The surface this nanobody covers on its target, a Coat F domain-containing protein from Erysipelotrichales, is mostly helical, with a short stretch of loop and a mix of aromatic, aliphatic and polar side chains. Every structure and every change in binding here comes from prediction, not measurement.

Target: MNTSIIENLMYNQLFLAANYDLIISIAPNKDIKTRLHNFSADCKNNATFLDHFYQEINNTSFYPLLQKPVFHGNFKESLLWILNYIENSYRMFHINGYKKTYSEKEAKLLNYIAGNLNNHCIGVTQMLLTKNC

Starting binder: QVQLQESGGGLVQPGGSLRLSCAASGFTISNDIMSWVRQAPGEGREWVSYILVAIDLPYYARSVKGRFTIARDNVKNTLYLLMDSLKSDDTAVYYCARIEYPGYGGPKATHWGQGTQVTVSS

Here is the predicted structure of the unmutated complex.
Amino acid sequence: MNTSIIENLMYNQLFLAANYDLIISIAPNKDIKTRLHNFSADCKNNATFLDHFYQEINNTSFYPLLQKPVFHGNFKESLLWILNYIENSYRMFHINGYKKTYSEKEAKLLNYIAGNLNNHCIGVTQMLLTKNC
Amino acid sequence: QVQLQESGGGLVQPGGSLRLSCAASGFTISNDIMSWVRQAPGEGREWVSYILVAIDLPYYARSVKGRFTIARDNVKNTLYLLMDSLKSDDTAVYYCARIEYPGYGGPKATHWGQGTQVTVSS
Repeated sequence: MNTSIIENLMYNQLFLAANYDLIISIAPNKDIKTRLHNFSADCKNNATFLDHFYQEINNTSFYPLLQKPVFHGNFKESLLWILNYIENSYRMFHINGYKKTYSEKEAKLLNYIAGNLNNHCIGVTQMLLTKNC
Repeated sequence: QVQLQESGGGLVQPGGSLRLSCAASGFTISNDIMSWVRQAPGEGREWVSYILVAIDLPYYARSVKGRFTIARDNVKNTLYLLMDSLKSDDTAVYYCARIEYPGYGGPKATHWGQGTQVTVSS
């Protein structure tokens, strides 16, 4: 992977984490709060794993300047926005995971992150089906 | 209860090799991020290596890459650190750790072992 691709993938995960973090405090119950916290942690961990490839190329860590996360008026609308963001994120990691020019380690990580994002999609959909959401 | 127990440390000459072991109990390492962290005398803790155990994906600090190998045995629920080409500045207490946030802002462990001493001296 080149520097620009790694930066894009890291930004994607850190921005998703920031959007999860924004809505944890207004989640309708403890189980949803815990799941959102775990999903945010997944994204931060994923950015860390990507940064190791960045460090191999650049000898330093990448610290992206994130846009402010967006609150969409209530919890449900924020989850709907997050769900759409997850879907686009999944496609980005999934497509890159099939590039033959990437190393085995790169492909393993990209596929691992795509799997996490698919799990997030299922989890957020389950939250949207909850009566008080 | 979660416990991590390191072993395999000792005194070795420069250029020598050691294998550290970390036996885990109270949880299964197969789905976790596991790591080795070291602390030299008078210094802070320095991460050495992480492994994303589920997919056998290791990461190394620049200072040890090419010399150290992290490995795991899911059947024995054990983490290893194979250390080759040891140098005097590898002298430290080596800790096994279960990691929550391994890289962004530094490693944040939820659980630590007691440590094993590695001394590289002529």

Residues are numbered sequentially along each chain, not by an antibody scheme. All mutations are in the binder, and each variant is compared with the reference, the best design so far.

What follows from changing isoleucine 33 to threonine in CDR1?

Prediction: The variant outperforms the starting binder in silico and becomes the reference. Isoleucine rests against target Asn45 and Phe49; threonine keeps the Phe49 contact and hydrogen-bonds to Asn45. The pose also shifts, bringing binder Ala54 against target Tyr112, so the new bond may be only part of the reason.

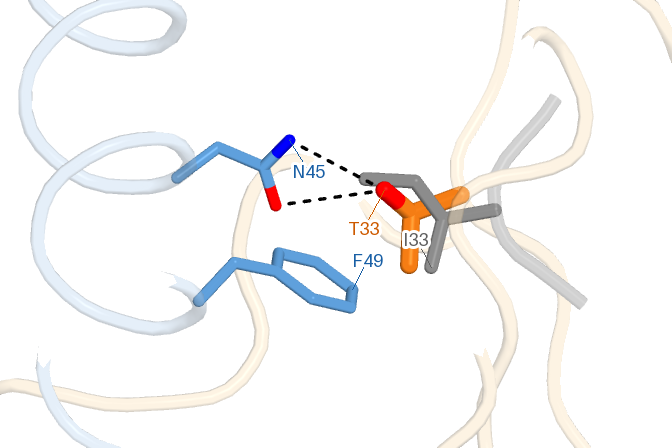
Isoleucine 33 to threonine beside target Asn45 and Phe49, with the old side chain gray, the new one orange and target residues blue. In every panel, a dashed line is a polar contact in that particular model; some don't hold up in repeat predictions, and the text doesn't count them.

How does the binder fare with threonine 33 to lysine, tyrosine 59 to tryptophan and tyrosine 101 to tryptophan, one in each CDR?

Prediction: It is a far poorer predicted binder, with no reliable pose. Larger side chains may not fit where the old ones meet target Asn45, His52 and Lys44, but no single mutation can be blamed.

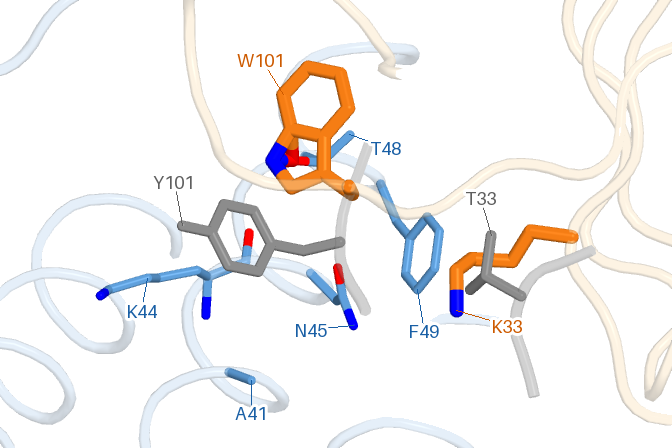
Tyrosine 101 to tryptophan and threonine 33 to lysine, near target Lys44, Asn45 and Phe49.

What about tyrosine 50 to valine, leucine 52 to methionine and leucine 57 to tryptophan in CDR2?

Prediction: The predicted loss is large. All three original residues touch target Phe49, and binder Tyr50 hydrogen-bonds to target His52, which valine's side chain cannot do. The variant cannot be placed confidently, perhaps because this cluster is disrupted.

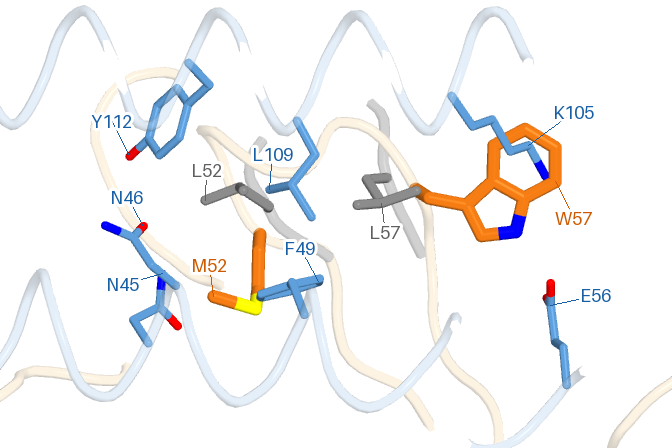
Leucine 57 to tryptophan and leucine 52 to methionine, laid onto the earlier pose near target Phe49, Leu109 and Tyr112.

In CDR3, what comes of tyrosine 101 to methionine, proline 102 to valine and glycine 106 to threonine?

Prediction: They bring a predicted gain, and all are kept. Met101 trades target Ala41 for Thr48, Val102 only grazes the target, and position 106 still has no stable contact. Binder Tyr104 gains contact with target Met10 and a hydrogen bond to Asp51, suggesting that the loop as a whole sits better.

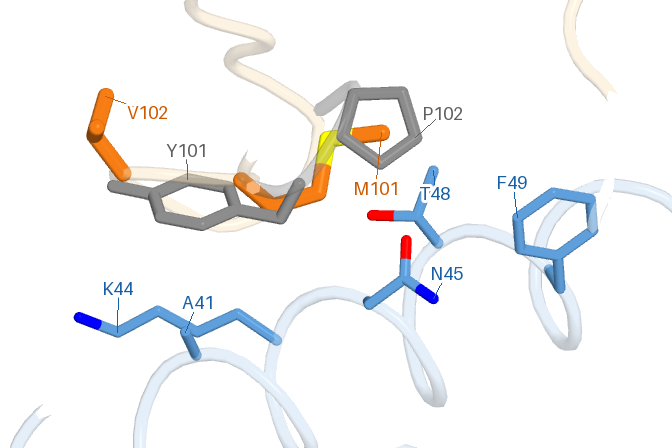
Tyrosine 101 to methionine and proline 102 to valine, near target Lys44, Asn45 and Thr48.

What does alanine 54 to proline do in CDR2?

Prediction: The variant underperforms in silico. Either residue touches target Tyr112. Elsewhere, a hydrogen bond and a salt bridge appear, while binder Gly105 loses its backbone bond to target Thr48. These mixed changes offer no clear explanation.

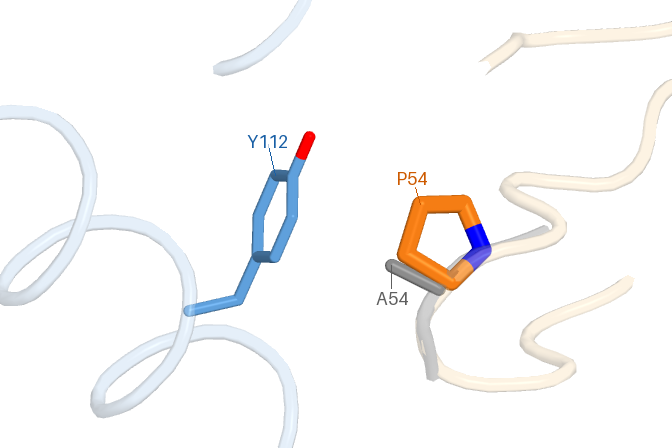
Alanine 54 to proline beside target Tyr112.

What happens with threonine 33 to glutamine, isoleucine 55 to methionine and glycine 103 to glutamine?

Prediction: A large predicted loss follows, without a dependable pose. In the reference, Thr33 bonds to target Asn45, and Ile55 nestles against target Lys108, Leu109 and Tyr112. Longer, more flexible replacements may suit those sites poorly.

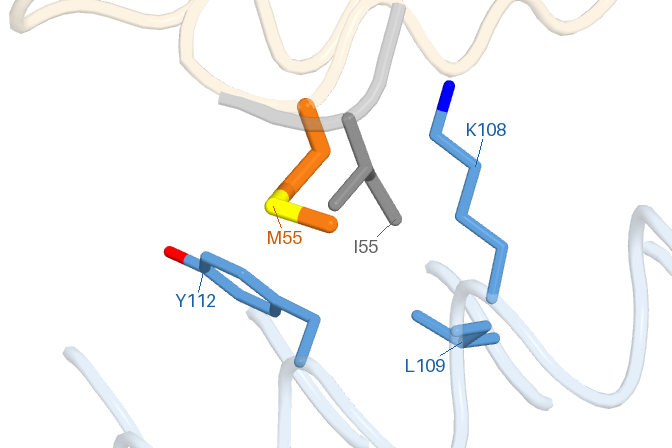
Isoleucine 55 to methionine beside target Lys108, Leu109 and Tyr112.

And glycine 103 to glutamine alone?

Prediction: Predicted binding is about the same, and the reference stays. Both residues merely brush target Lys44. This suggests that the preceding loss involves position 33, position 55 or both.

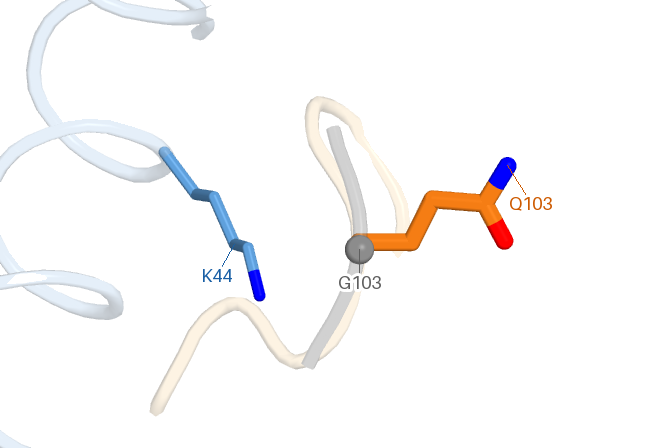
Glycine 103 to glutamine beside target Lys44.

How does leucine 52 to tyrosine compare with the reference?

Prediction: It underperforms by a wide margin in silico, and no convincing pose emerges. Leucine lies against target Phe49 and Tyr112, where there is probably too little room for a rigid ring bearing a hydroxyl.

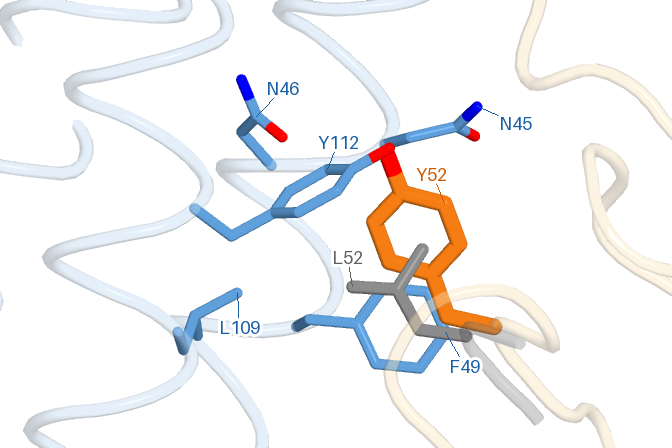
Leucine 52 to tyrosine near target Phe49, Leu109 and Tyr112.

Next door, what is the effect of isoleucine 51 to valine?

Prediction: The result is a poorer predicted binder. Both residues scarcely reach target Phe49, so the contacts do not explain it.

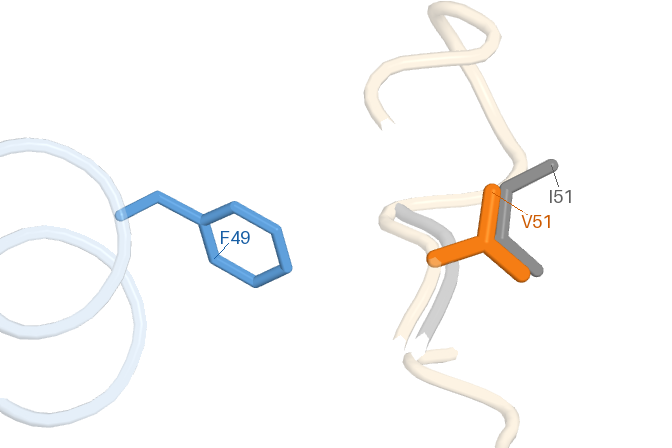
Isoleucine 51 to valine near target Phe49.

What if leucine 52 to valine, leucine 57 to valine and tyrosine 104 to phenylalanine come together?

Prediction: They cause a large predicted loss and leave the pose uncertain. The shorter valines may fall short of target Phe49, and phenylalanine lacks the hydroxyl of Tyr104, a residue that hydrogen-bonds to target Asp51 and the Phe62 backbone. These effects cannot be separated here.

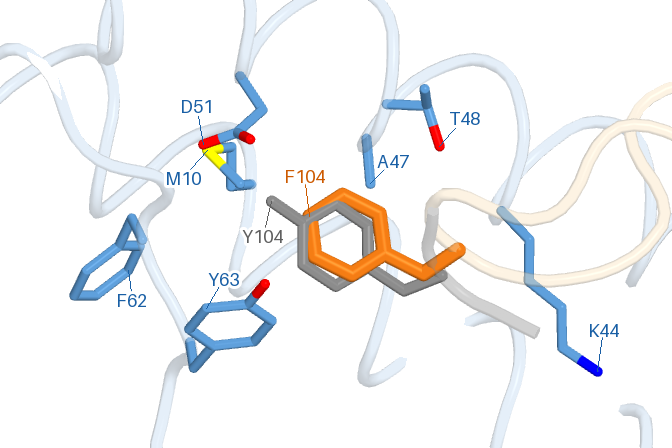
Tyrosine 104 to phenylalanine near target Asp51, Phe62 and Tyr63.

Where does tyrosine 59 to leucine leave the design?

Prediction: It becomes a much poorer predicted binder, lacking a trustworthy pose. Tyrosine leans on target His52, and leucine probably cannot reproduce the reach or flat face of its ring.

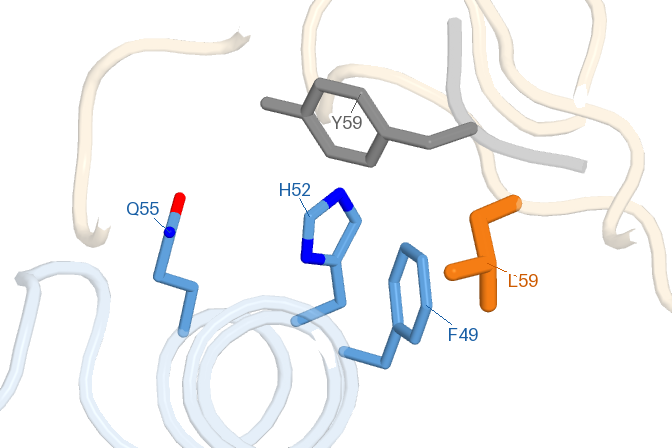
Tyrosine 59 to leucine near target Phe49, His52 and Gln55.

What results from threonine 33 to isoleucine, glutamate 100 to alanine and glycine 103 to tyrosine?

Prediction: This variant outperforms the reference in silico and replaces it. Position 33 gives up its hydrogen bond to target Asn45, and position 100 its bond to target His37. In exchange, the backbones of binder Ala100 and Val102 bond to Asn45, Val102 also bonds to target Thr48, and Tyr103 settles against target Lys44. The backbone bonds may outweigh those lost, though no mutation earns the credit alone.

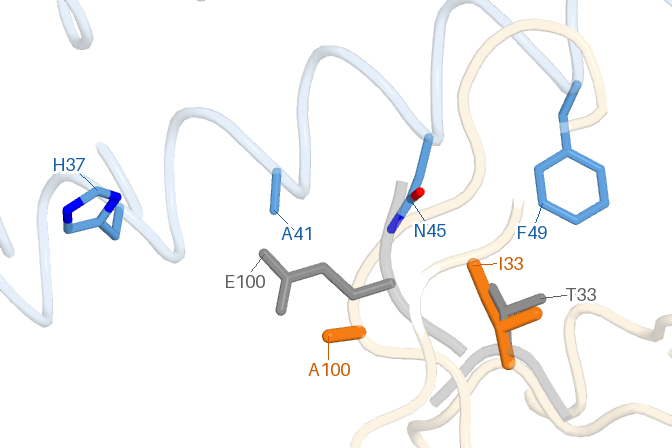
Threonine 33 to isoleucine and glutamate 100 to alanine, near target His37, Asn45 and Phe49.

How do methionine 101 to tyrosine, valine 102 to proline and tyrosine 103 to glycine, all starting residues, perform now?

Prediction: The predicted loss is large. Position 101 loses its hold on target Ala41 and Lys44, and position 103 also leaves Lys44. The backbone bonds from position 102 to target Asn45 and Thr48 vanish, plausibly in part because proline has no amide hydrogen to donate.

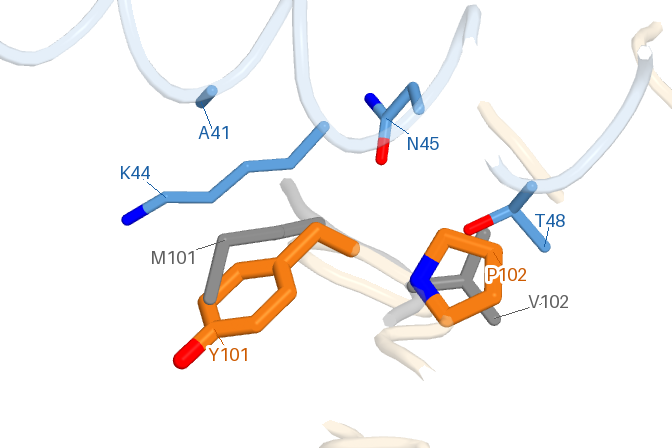
Valine 102 to proline and methionine 101 to tyrosine, near target Lys44, Asn45 and Thr48.

What of leucine 57 to glutamine, with proline 107 to leucine and threonine 110 to serine in CDR3?

Prediction: This is a better predicted binder and the new reference. Gln57 leaves target Phe49 and Leu109 but stays against Lys105, whose charged tip may favor a polar neighbor. Binder Tyr59 and Val102 now reach Phe49. Positions 107 and 110 make no lasting contact before or after, so any contribution from them is probably indirect.

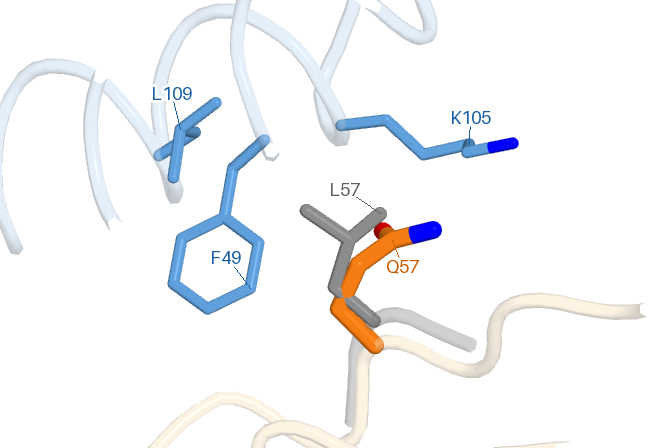
Leucine 57 to glutamine near target Phe49, Lys105 and Leu109.

What do glutamine 57 to leucine, binder lysine 108 to tyrosine and alanine 109 to isoleucine yield?

Prediction: The variant ties in silico and is not kept. Leu57 regains target Leu109 as binder Ile55 loses it, and neither new CDR3 residue engages the target steadily. Glutamine alone may therefore not account for the preceding gain.

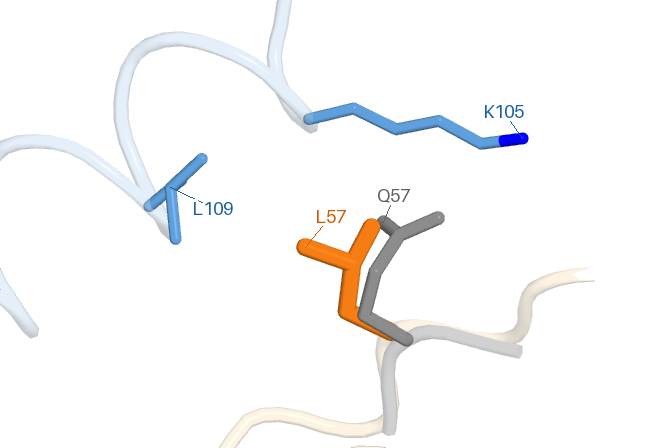
Glutamine 57 to leucine beside target Lys105 and Leu109.

On this reference, how does alanine 54 to proline fare?

Prediction: Predicted binding hardly moves, and alanine stays. Contact with target Tyr112 persists. The earlier loss from this mutation apparently depends on the surrounding sequence.

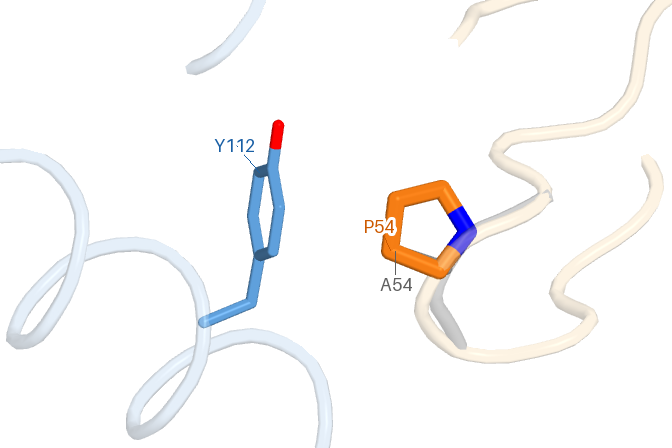
Alanine 54 to proline next to target Tyr112.

What if alanine 54 to proline joins glutamine 57 to leucine and isoleucine 99 to valine?

Prediction: There is no clear predicted change, so the reference stands. Pro54 still meets target Tyr112, and position 99 has no consistent contact. Target Leu109 again passes from binder Ile55 to Leu57, possibly an even trade.

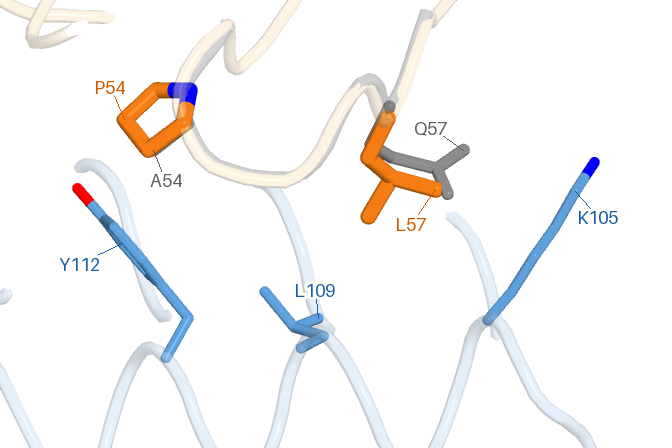
Glutamine 57 to leucine and alanine 54 to proline, near target Lys105, Leu109 and Tyr112.

What does tyrosine 103 to leucine bring?

Prediction: It roughly matches the reference in silico and is not adopted. Leucine keeps contact with target Lys44 and adds Leu14, while binder Val102 and Tyr104 lose some packing. An aromatic ring seems unnecessary here.

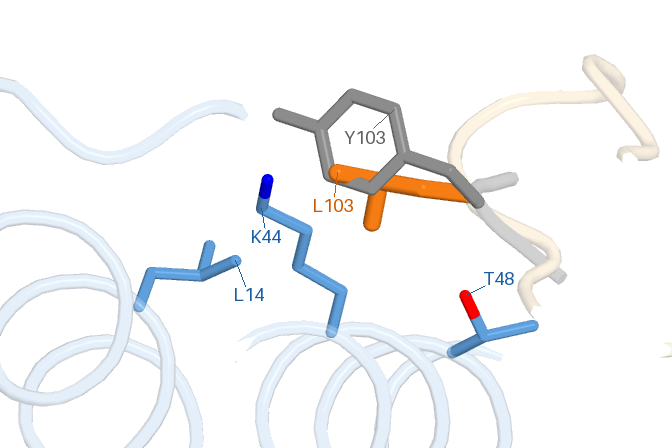
Tyrosine 103 to leucine near target Leu14, Lys44 and Thr48.

The best design differs from the start by Gln57, Ala100, Met101, Val102, Tyr103, Thr106, Leu107 and Ser110. It is a far better predicted binder, with a confidently modelled interface.

Final binder: QVQLQESGGGLVQPGGSLRLSCAASGFTISNDIMSWVRQAPGEGREWVSYILVAIDQPYYARSVKGRFTIARDNVKNTLYLLMDSLKSDDTAVYYCARIAMVYYGTLKASHWGQGTQVTVSS

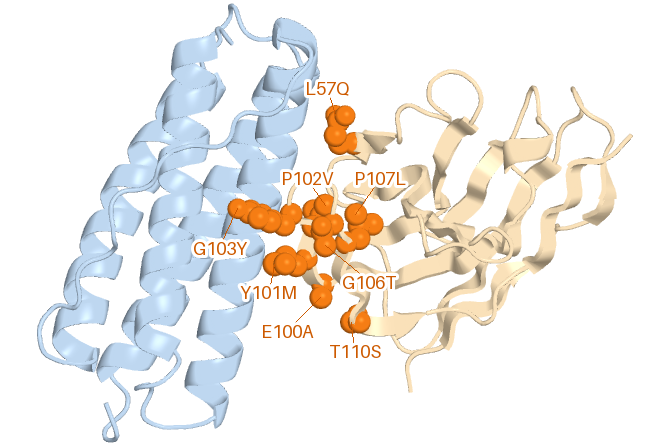
The final complex, with the target pale blue, the binder pale orange and side chains that differ from the start as orange spheres.

Against this target, the predictions favor aliphatic side chains at binder Ile33, Leu52 and Ile55, covering target Phe49, Leu109 and Tyr112, with binder Tyr50 and Tyr59 meeting target Phe49 and His52. In CDR3, they favor a backbone at 102 that can hydrogen-bond to target Asn45 and Thr48, hydrophobic bulk at 101 and 103 against target Lys44, and Tyr104 reaching the target loop at Phe62 and Tyr63, although much of this rests on combined mutations. Binder positions 54 and 57 appear tolerant in the final setting.

The predictions disfavor tyrosine at 52, leucine at 59 and, less strongly, valine at 51. Combined mutations also argue for caution with long polar side chains at 33, and with restoring tyrosine, proline and glycine at 101 to 103.